# Substitutions in an antibody Fv modelled against an Hpt domain-containing protein

The target was an Hpt domain-containing protein from a Pseudobdellovibrionaceae bacterium.

Target sequence: MSGIDIPEEMKAKYIERRKQDYVACLDALNKNDFETFLRIGHQLKGNAASFGYDDLGLIAAELENAARAQNLSQIKSLLSKFENFLKNK

Starting Fv, with heavy (HC) and light (LC) chains each numbered sequentially: VH: QVQLQQSGAELMKPGASVKISCKATGYTSTVYFAEWVKQRPGHGLEWIGEIYTHTGFTHYNEKFKGKATFTADKSSNTAYMQLSSLTSEDSAVYYCARLFDDDDDSQYYWGQGTSVTVSS VL: DIKMTQSPSSMYASLGERVTITCKASQDINQSLNWFQQKPGKSPKTLIYRTSNLADGVPSRFSGSGSGQDYSLTISSLEYEDMGIYYCLQDFQYVPTFGSGTKLEIK

A model of the two together, with the target as the first chain:
Amino acid sequence: MSGIDIPEEMKAKYIERRKQDYVACLDALNKNDFETFLRIGHQLKGNAASFGYDDLGLIAAELENAARAQNLSQIKSLLSKFENFLKNK
Amino acid sequence: QVQLQQSGAELMKPGASVKISCKATGYTSTVYFAEWVKQRPGHGLEWIGEIYTHTGFTHYNEKFKGKATFTADKSSNTAYMQLSSLTSEDSAVYYCARLFDDDDDSQYYWGQGTSVTVSS
Amino acid sequence: DIKMTQSPSSMYASLGERVTITCKASQDINQSLNWFQQKPGKSPKTLIYRTSNLADGVPSRFSGSGSGQDYSLTISSLEYEDMGIYYCLQDFQYVPTFGSGTKLEIK
Repeated sequence: MSGIDIPEEMKAKYIERRKQDYVACLDALNKNDFETFLRIGHQLKGNAASFGYDDLGLIAAELENAARAQNLSQIKSLLSKFENFLKNK
Repeated sequence: QVQLQQSGAELMKPGASVKISCKATGYTSTVYFAEWVKQRPGHGLEWIGEIYTHTGFTHYNEKFKGKATFTADKSSNTAYMQLSSLTSEDSAVYYCARLFDDDDDSQYYWGQGTSVTVSS
Repeated sequence: DIKMTQSPSSMYASLGERVTITCKASQDINQSLNWFQQKPGKSPKTLIYRTSNLADGVPSRFSGSGSGQDYSLTISSLEYEDMGIYYCLQDFQYVPTFGSGTKLEIK
């Protein structure tokens, strides 16, 4: 099933999971846990486009790169962008 | 234009508490990290900590734990820092700042500062 | 904590002169380095973010460069309004730390 064909119920479930990922990212920030940012960035980079969320895919790719570099300020900026993405869904 | 407007100067006695406000205007997003910075004459700049306005998540420089407490009011787009048990060491100018992330830019915007003077 | 060693602590320069200010981090900060200008009685103003990106409204005579542990701010041709104190900040990791500042005066 392509992103064009995905039912709205499935897109809604996808978004709810991403809100959980966002909460996990905030917890990881408090713990300096760059592995969590790396994992979530990698996963969402791989799947966001399939649900029609290319913008989330770009955020996720940048988050993966920032996590590899342990770039805290970039991660904080990307978390704000991630929240703004979710707020509009 | 984006602005951070801080509350006015405070003249305080030792042992008192003071609460400084930082209101964000001109931003498209109300979700951000509000940063707090201390500047004493001749001592440069020190990061106190931050609050994430969406969730109330805080991160403190260990040096300021117990001295500073952050809160935020999302409805008024205002962040607050309370300083407790004031001493002369707390006499300083206090700034709030935030990262502006409208694009890929991650530049800081600063409030005008709040002078706190602690004297007997 | 990452220590930021900023130099010089103060300097005099002439109008039109090229000025360079440096910050050295105690570890690699992967270009997470910001520069601020603070004029007397004013709040800091962002000049450069992420090493080399010019902040909005900052004149093109300002530029930043560096990588790893070594970073610099350059004013290509000093103007009178450039007097003030310059600070670097690393925001690569907690706790964000500032350089001690460089006071720039025009003779």

All structures, and all gains or losses in binding, were computed rather than measured.

## 1. LC N30Q/S32N

In CDR-L1 of the starting design, LC N30 grazed target A69 and LC S32 grazed target N71. Following N30Q/S32N, the complex was predicted to be less stable, and the starting design remained the parent. The variant could not be placed reliably on the target. Both substitutions lengthened a side chain and may have crowded the interface, but their effects could not be separated.

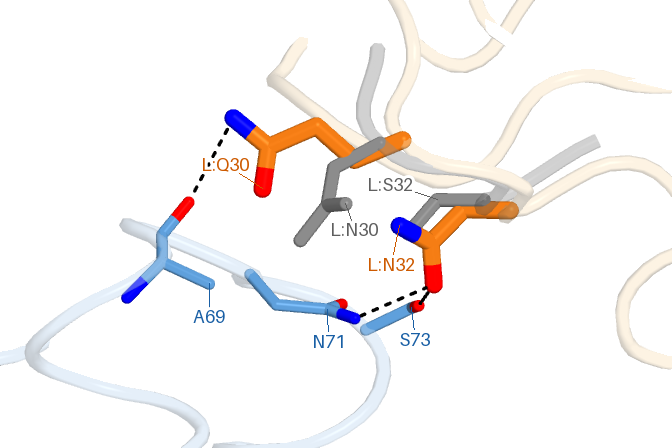
LC N30Q/S32N near target A69, N71 and S73, with old side chains in gray, new ones in orange and target residues in blue. Each close-up shows one of several predicted models, with close polar atoms joined by dashes; a bond that most other predictions lack is treated as absent in the text.

## 2. HC D103G

HC D103, in CDR-H3, made marginal contact with target K81. The predicted outcome of D103G was a loss of binding, and the parent was kept. No reliable binding geometry emerged. Glycine may have loosened the loop or removed a useful attraction to the lysine, although so faint a contact explained little.

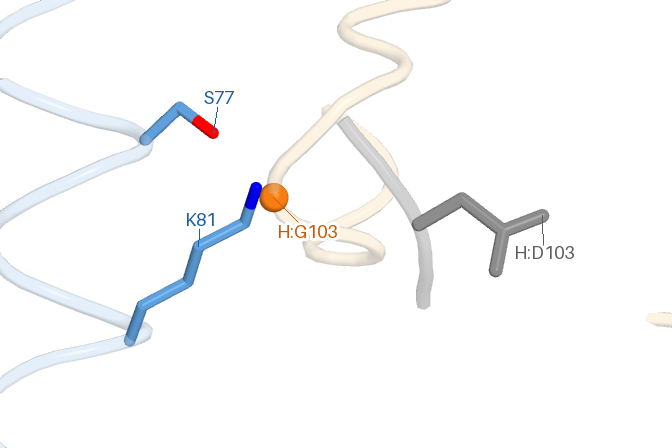
HC D103G near target S77 and K81, with the variant superimposed on the parent's pose.

## 3. HC Y52W/LC F92I

HC Y52, in CDR-H2, hydrogen-bonded to target Y22 and lay against target Y22 and L26. LC F92, in CDR-L3, contacted target Q70 and shared a backbone hydrogen bond with target L72. For the Y52W/F92I variant, the predicted affinity improved, and it became the parent.

The Fv shifted on the target. HC W52 left target Y22 and rested against target L26, L29, K76 and L79, while LC I92 retained only the contact with target Q70. HC H54 gained a hydrogen bond to target S80, HC T55 reached target E83 and HC F57 reached target L26. CDR-H1 lost contacts with target L29, E83 and N84. The broad indole plausibly suited the leucines and the aliphatic stem of the lysine, but neither substitution was tested alone.

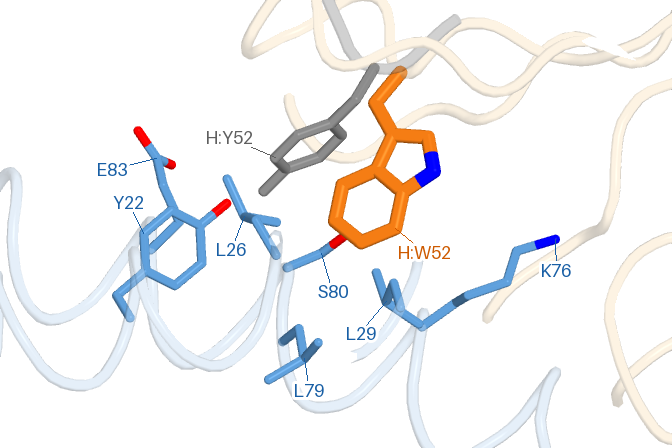
HC Y52W among target Y22, L26, L29, K76, L79, S80 and E83.

## 4. HC F57R/LC Y94N

HC F57, in CDR-H2, covered target L26, L29 and N30. LC Y94, in CDR-L3, lay against target L29 and L72 and hydrogen-bonded through its backbone to target N32. Following F57R/Y94N, the modelled complex was much less stable, and both substitutions were discarded. The variant had no well-defined pose. Replacing aromatic rings with charged or polar groups probably left the target's leucines poorly covered, though each position's share was unresolved.

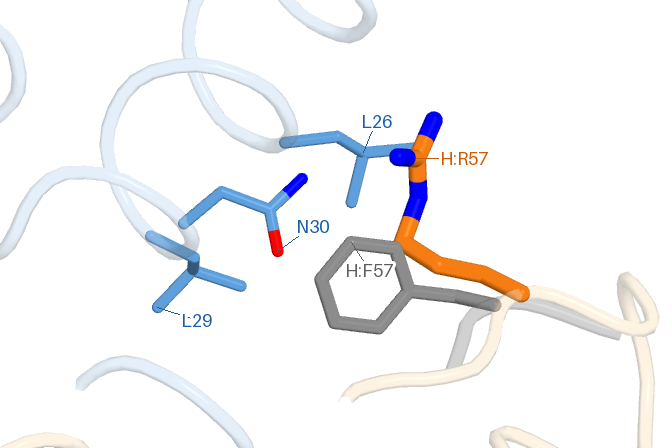
HC F57R near target L26, L29 and N30, with the variant superimposed on the parent's pose.

## 5. LC N30Q

In this parent, LC N30 hydrogen-bonded to the backbone of target A69. The computed outcome of N30Q was a loss of binding, so asparagine was retained. LC Q30 made the same bond, but the Fv moved. HC W52 lost target K76, HC H54 switched its hydrogen bond from target S80 to E83, and HC V31 replaced HC T55 against target E83. Accommodating the extra methylene may have displaced the heavy chain.

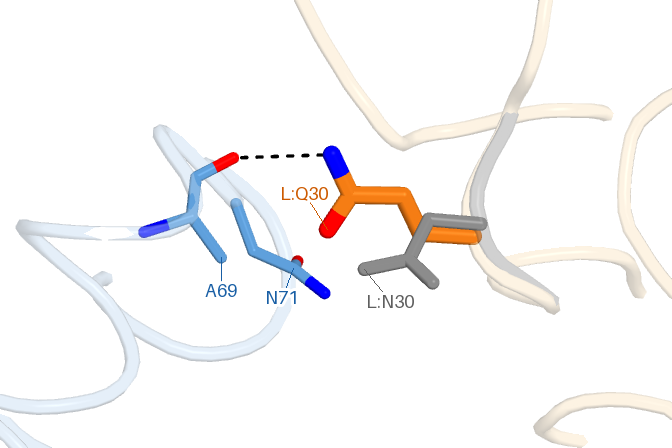
LC N30Q near target A69 and N71, with the parent superimposed on the variant's pose.

## 6. HC H54V

HC H54, in CDR-H2, rested on target S80 and hydrogen-bonded to it. For the H54V variant, the predicted affinity declined, and the parent was unchanged. HC V54 only skimmed target E83 and K87. A short, nonpolar side chain probably could not replace the reach and hydrogen bonding of the imidazole on this polar stretch of helix.

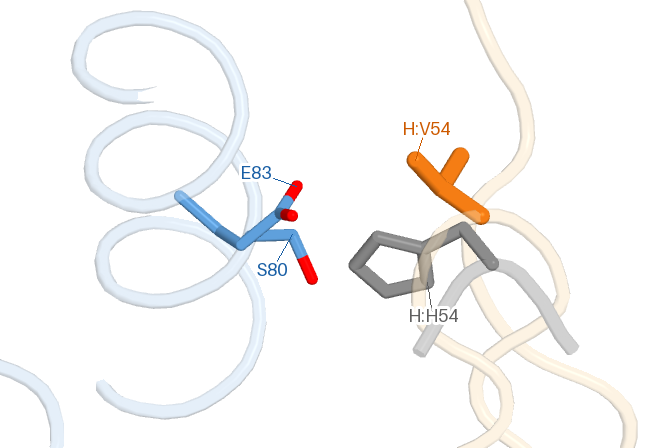
HC H54V near target S80 and E83.

## 7. LC I92V

LC I92 lay against target Q70. Following I92V, the complex was predicted to be more stable, and the variant became the parent. LC V92 made only light contact with target F34, Q70 and L72, but LC N30 now packed against target Q70 and hydrogen-bonded to it. The benefit may have been indirect, with the smaller side chain leaving room for that polar pairing.

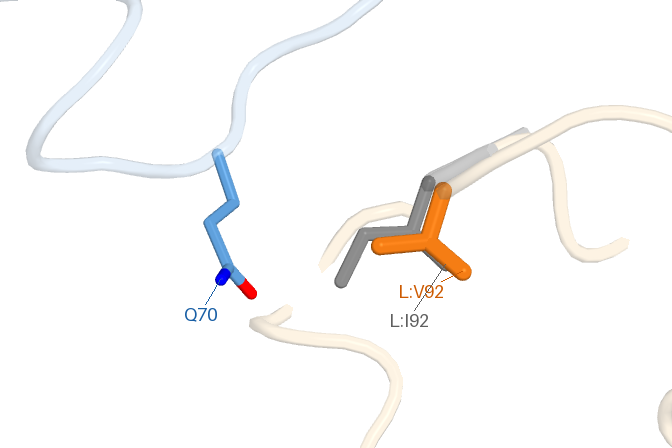
LC I92V beside target Q70.

## 8. HC F57I

HC F57 still spanned target L26, L29 and N30. The predicted outcome of F57I was weaker binding, and phenylalanine was kept. HC I57 reached only target L26, and LC N30 lost its hold on target Q70. New hydrogen bonds from HC H54 to target E83 and from LC R50 to target N71 evidently did not compensate. Hydrophobicity alone seemed insufficient here without the breadth of the ring.

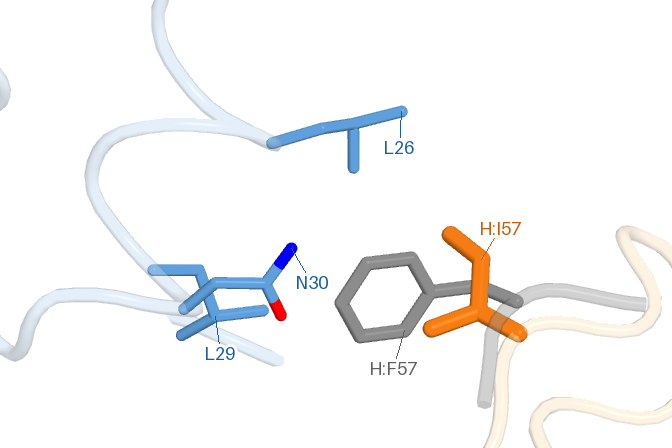
HC F57I near target L26, L29 and N30.

## 9. HC S106Y

HC S106, in CDR-H3, hydrogen-bonded to target S73. For the S106Y variant, the computed affinity fell sharply, and it was not carried forward. HC Y106 lay against target S77 and made no bond to target S73. HC H54 engaged target E83 and HC D104 formed a salt bridge with target K81, but HC T55 lost target E83 and LC N30 lost target Q70. In this parent, the ring apparently could not fit while preserving the surrounding interactions.

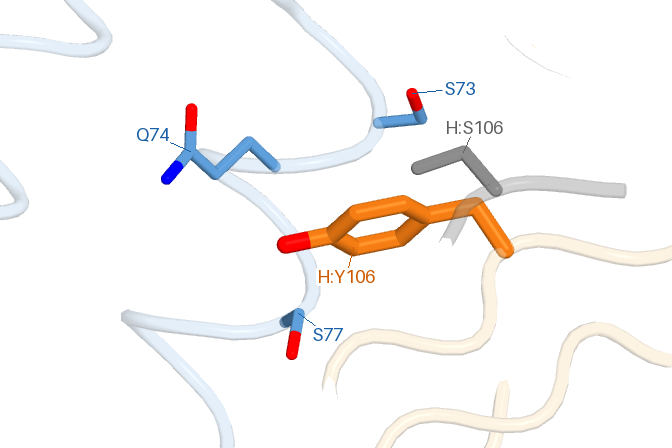
HC S106Y near target S73, Q74 and S77.

## 10. HC F33S

HC F33, in CDR-H1, packed against target K76 and S77. Following F33S, the modelled complex was less stable, and the parent was retained. HC S33 made no persistent contact with the target, and LC N30 no longer packed against target Q70. Serine was probably too small to cover the lysine's hydrocarbon stem.

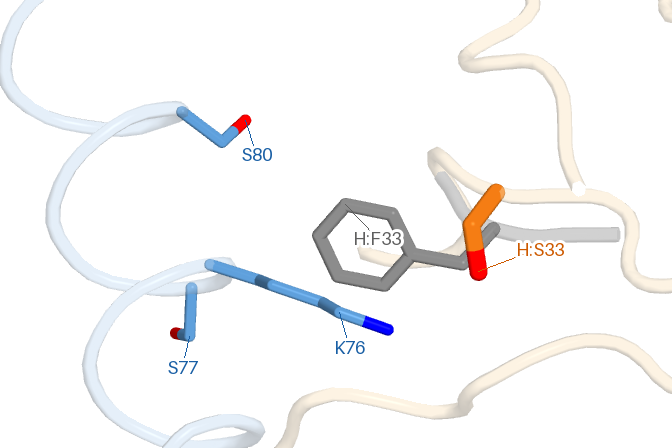
HC F33S near target K76, S77 and S80.

## 11. HC F33Y/LC Y94R

HC F33 lay against target K76 and S77, while LC Y94 contacted target L29 and formed a backbone hydrogen bond with target N32. The predicted outcome of F33Y/Y94R was a large loss of binding, and neither substitution was kept. The variant could not be docked with confidence. Arginine may have been ill-suited to a site near target L29 and the positive K76, or the added hydroxyl at HC 33 may have lacked room. The step did not distinguish these explanations.

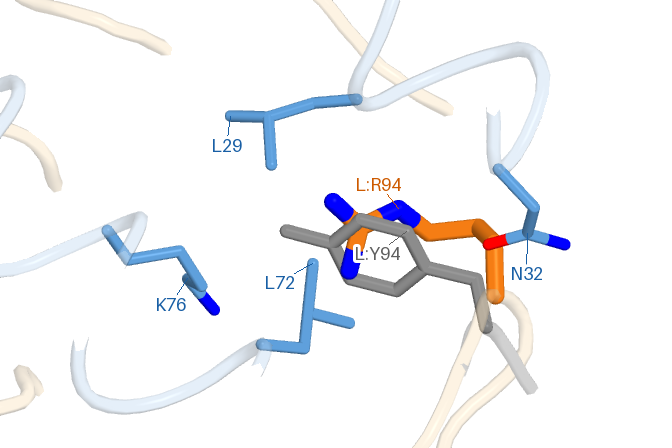
LC Y94R near target L29, N32, L72 and K76.

## 12. LC Q93W

LC Q93, in CDR-L3, rested against target N32. For the Q93W variant, the predicted affinity dropped steeply, and glutamine was retained. No dependable model of the complex was obtained. A rigid, bulky indole may have fitted poorly against a target loop that accommodated a slender, flexible amide.

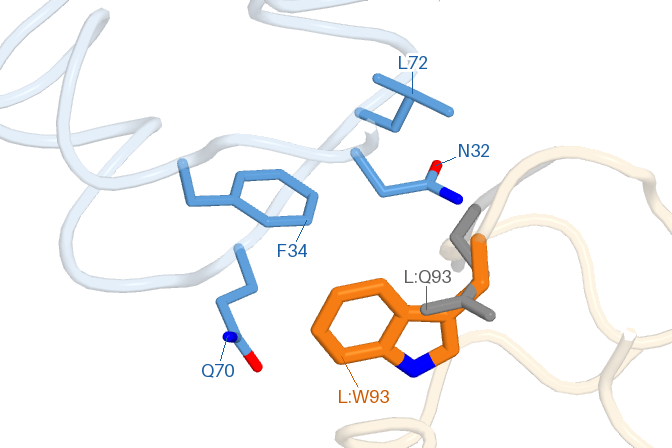
LC Q93W near target N32, F34, Q70 and L72.

## 13. HC D101I

HC D101, in CDR-H3, packed against target S77. Following D101I, the complex was predicted to be more stable, and this variant became the parent. HC I101 contacted both target S73 and S77, and HC D103 gained a backbone hydrogen bond to target Q74. LC N30 lost its packing against target Q70 but kept the hydrogen bond. Isoleucine probably covered the small serines better and avoided the cost of partly burying a carboxylate with no salt bridge to the target.

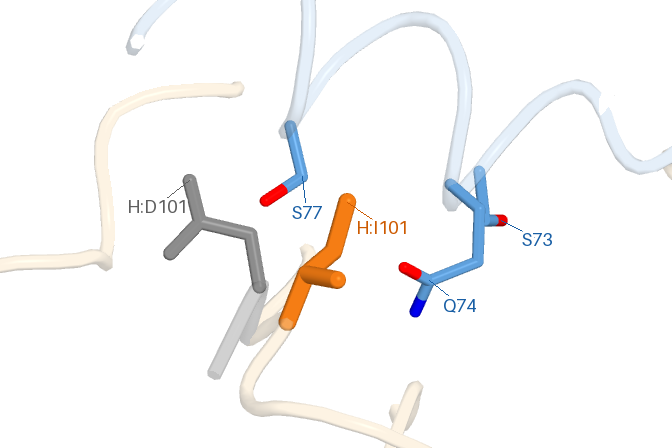
HC D101I near target S73, Q74 and S77.

## 14. HC S106Y/LC N30Q

HC S106 now only brushed target S73, and LC N30 hydrogen-bonded to target Q70. The computed outcome of S106Y/N30Q was no real change in binding, so the parent was kept.

In a shifted pose, HC Y106 packed against target S73 and hydrogen-bonded to it. LC Q30 bonded to the backbone of target A69 and to target N71, against which it also packed. HC F33 gained target L29, HC W52 gained target L26, and HC H59 bonded to the backbone of target N30. However, HC W52 lost target K76 and L79, and the salt bridge from HC E35 to target K76 broke. These gains and losses appeared to cancel.

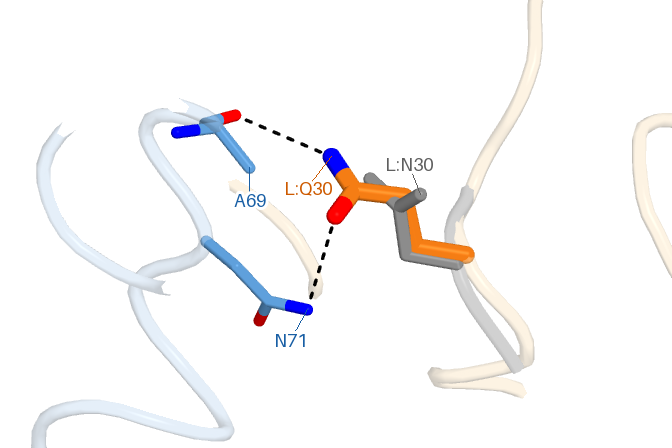
LC N30Q, from the double substitution, near target A69 and N71, with the parent superimposed on the variant's pose.

## 15. LC N30Q

The parent's LC N30 again hydrogen-bonded to target Q70. For the N30Q variant, the predicted affinity declined greatly, and the substitution was discarded. LC Q30 engaged target A69 and N71 as in step 14, and the Fv again shifted. Heavy-chain contacts with target L26, L29 and S80 were gained, but HC E35 and W52 both lost target K76, and HC H54 lost its bond to target S80.

As in step 5, glutamine seemed to draw the heavy chain away from the lysine. Comparison with step 14 suggested that HC Y106 offset this cost, perhaps by engaging target S73, although it had been unfavorable in the different background of step 9.

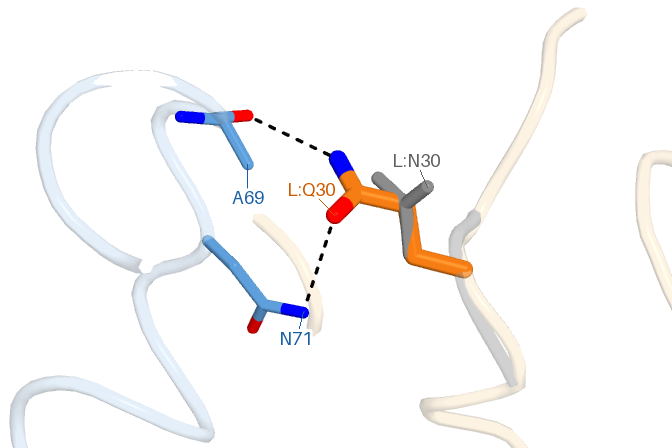
LC N30Q near target A69 and N71, with the parent superimposed on the variant's pose.

## Final design and preferences of the target

The best design was that of step 13, carrying HC Y52W/D101I and LC F92V. Its interface was modelled with confidence, and it was predicted to bind far better than the starting Fv.

Final sequence: VH: QVQLQQSGAELMKPGASVKISCKATGYTSTVYFAEWVKQRPGHGLEWIGEIWTHTGFTHYNEKFKGKATFTADKSSNTAYMQLSSLTSEDSAVYYCARLFIDDDDSQYYWGQGTSVTVSS VL: DIKMTQSPSSMYASLGERVTITCKASQDINQSLNWFQQKPGKSPKTLIYRTSNLADGVPSRFSGSGSGQDYSLTISSLEYEDMGIYYCLQDVQYVPTFGSGTKLEIK

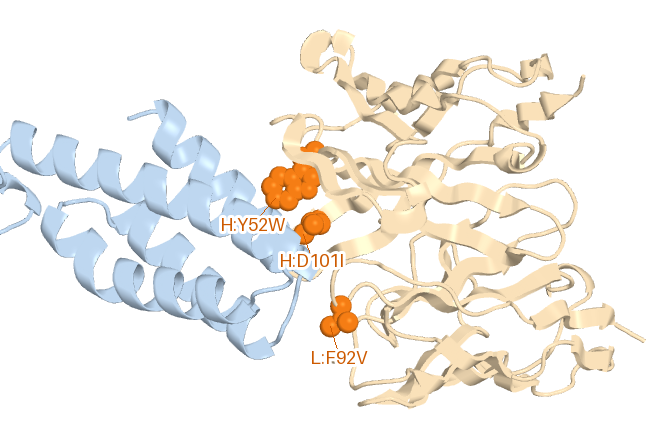
The final complex, with the target in pale blue, the Fv in pale orange and side chains that differ from the start as orange spheres.

The predictions favored a design that enclosed target K76, with acidic HC E35 and E50 pairing with its charge and aromatic HC F33 and W52 packing against it. They also favored broad rings at HC 52, HC 57 and LC 94 over the patch formed by target L26, L29, L72 and L79. Of these, only HC 57 was varied alone, and the acidic positions were never varied.

Around this core, the models preferred a hydrogen-bonding histidine at HC 54 for target S80 and a branched hydrophobic residue at HC 101 for target S73 and S77. Near target N32 and Q70, they favored compact or slender side chains: asparagine at LC 30, valine at LC 92 and glutamine at LC 93.

The predictions argued against removing the rings at HC 33 or 57, placing glycine at HC 103 or tryptophan at LC 93, and introducing glutamine at LC 30 or tyrosine at HC 106 alone. Charged or small polar replacements over the leucine patch were also disfavored, though tested only in combination. New peripheral contacts brought no predicted gain when they came with a looser hold on target K76.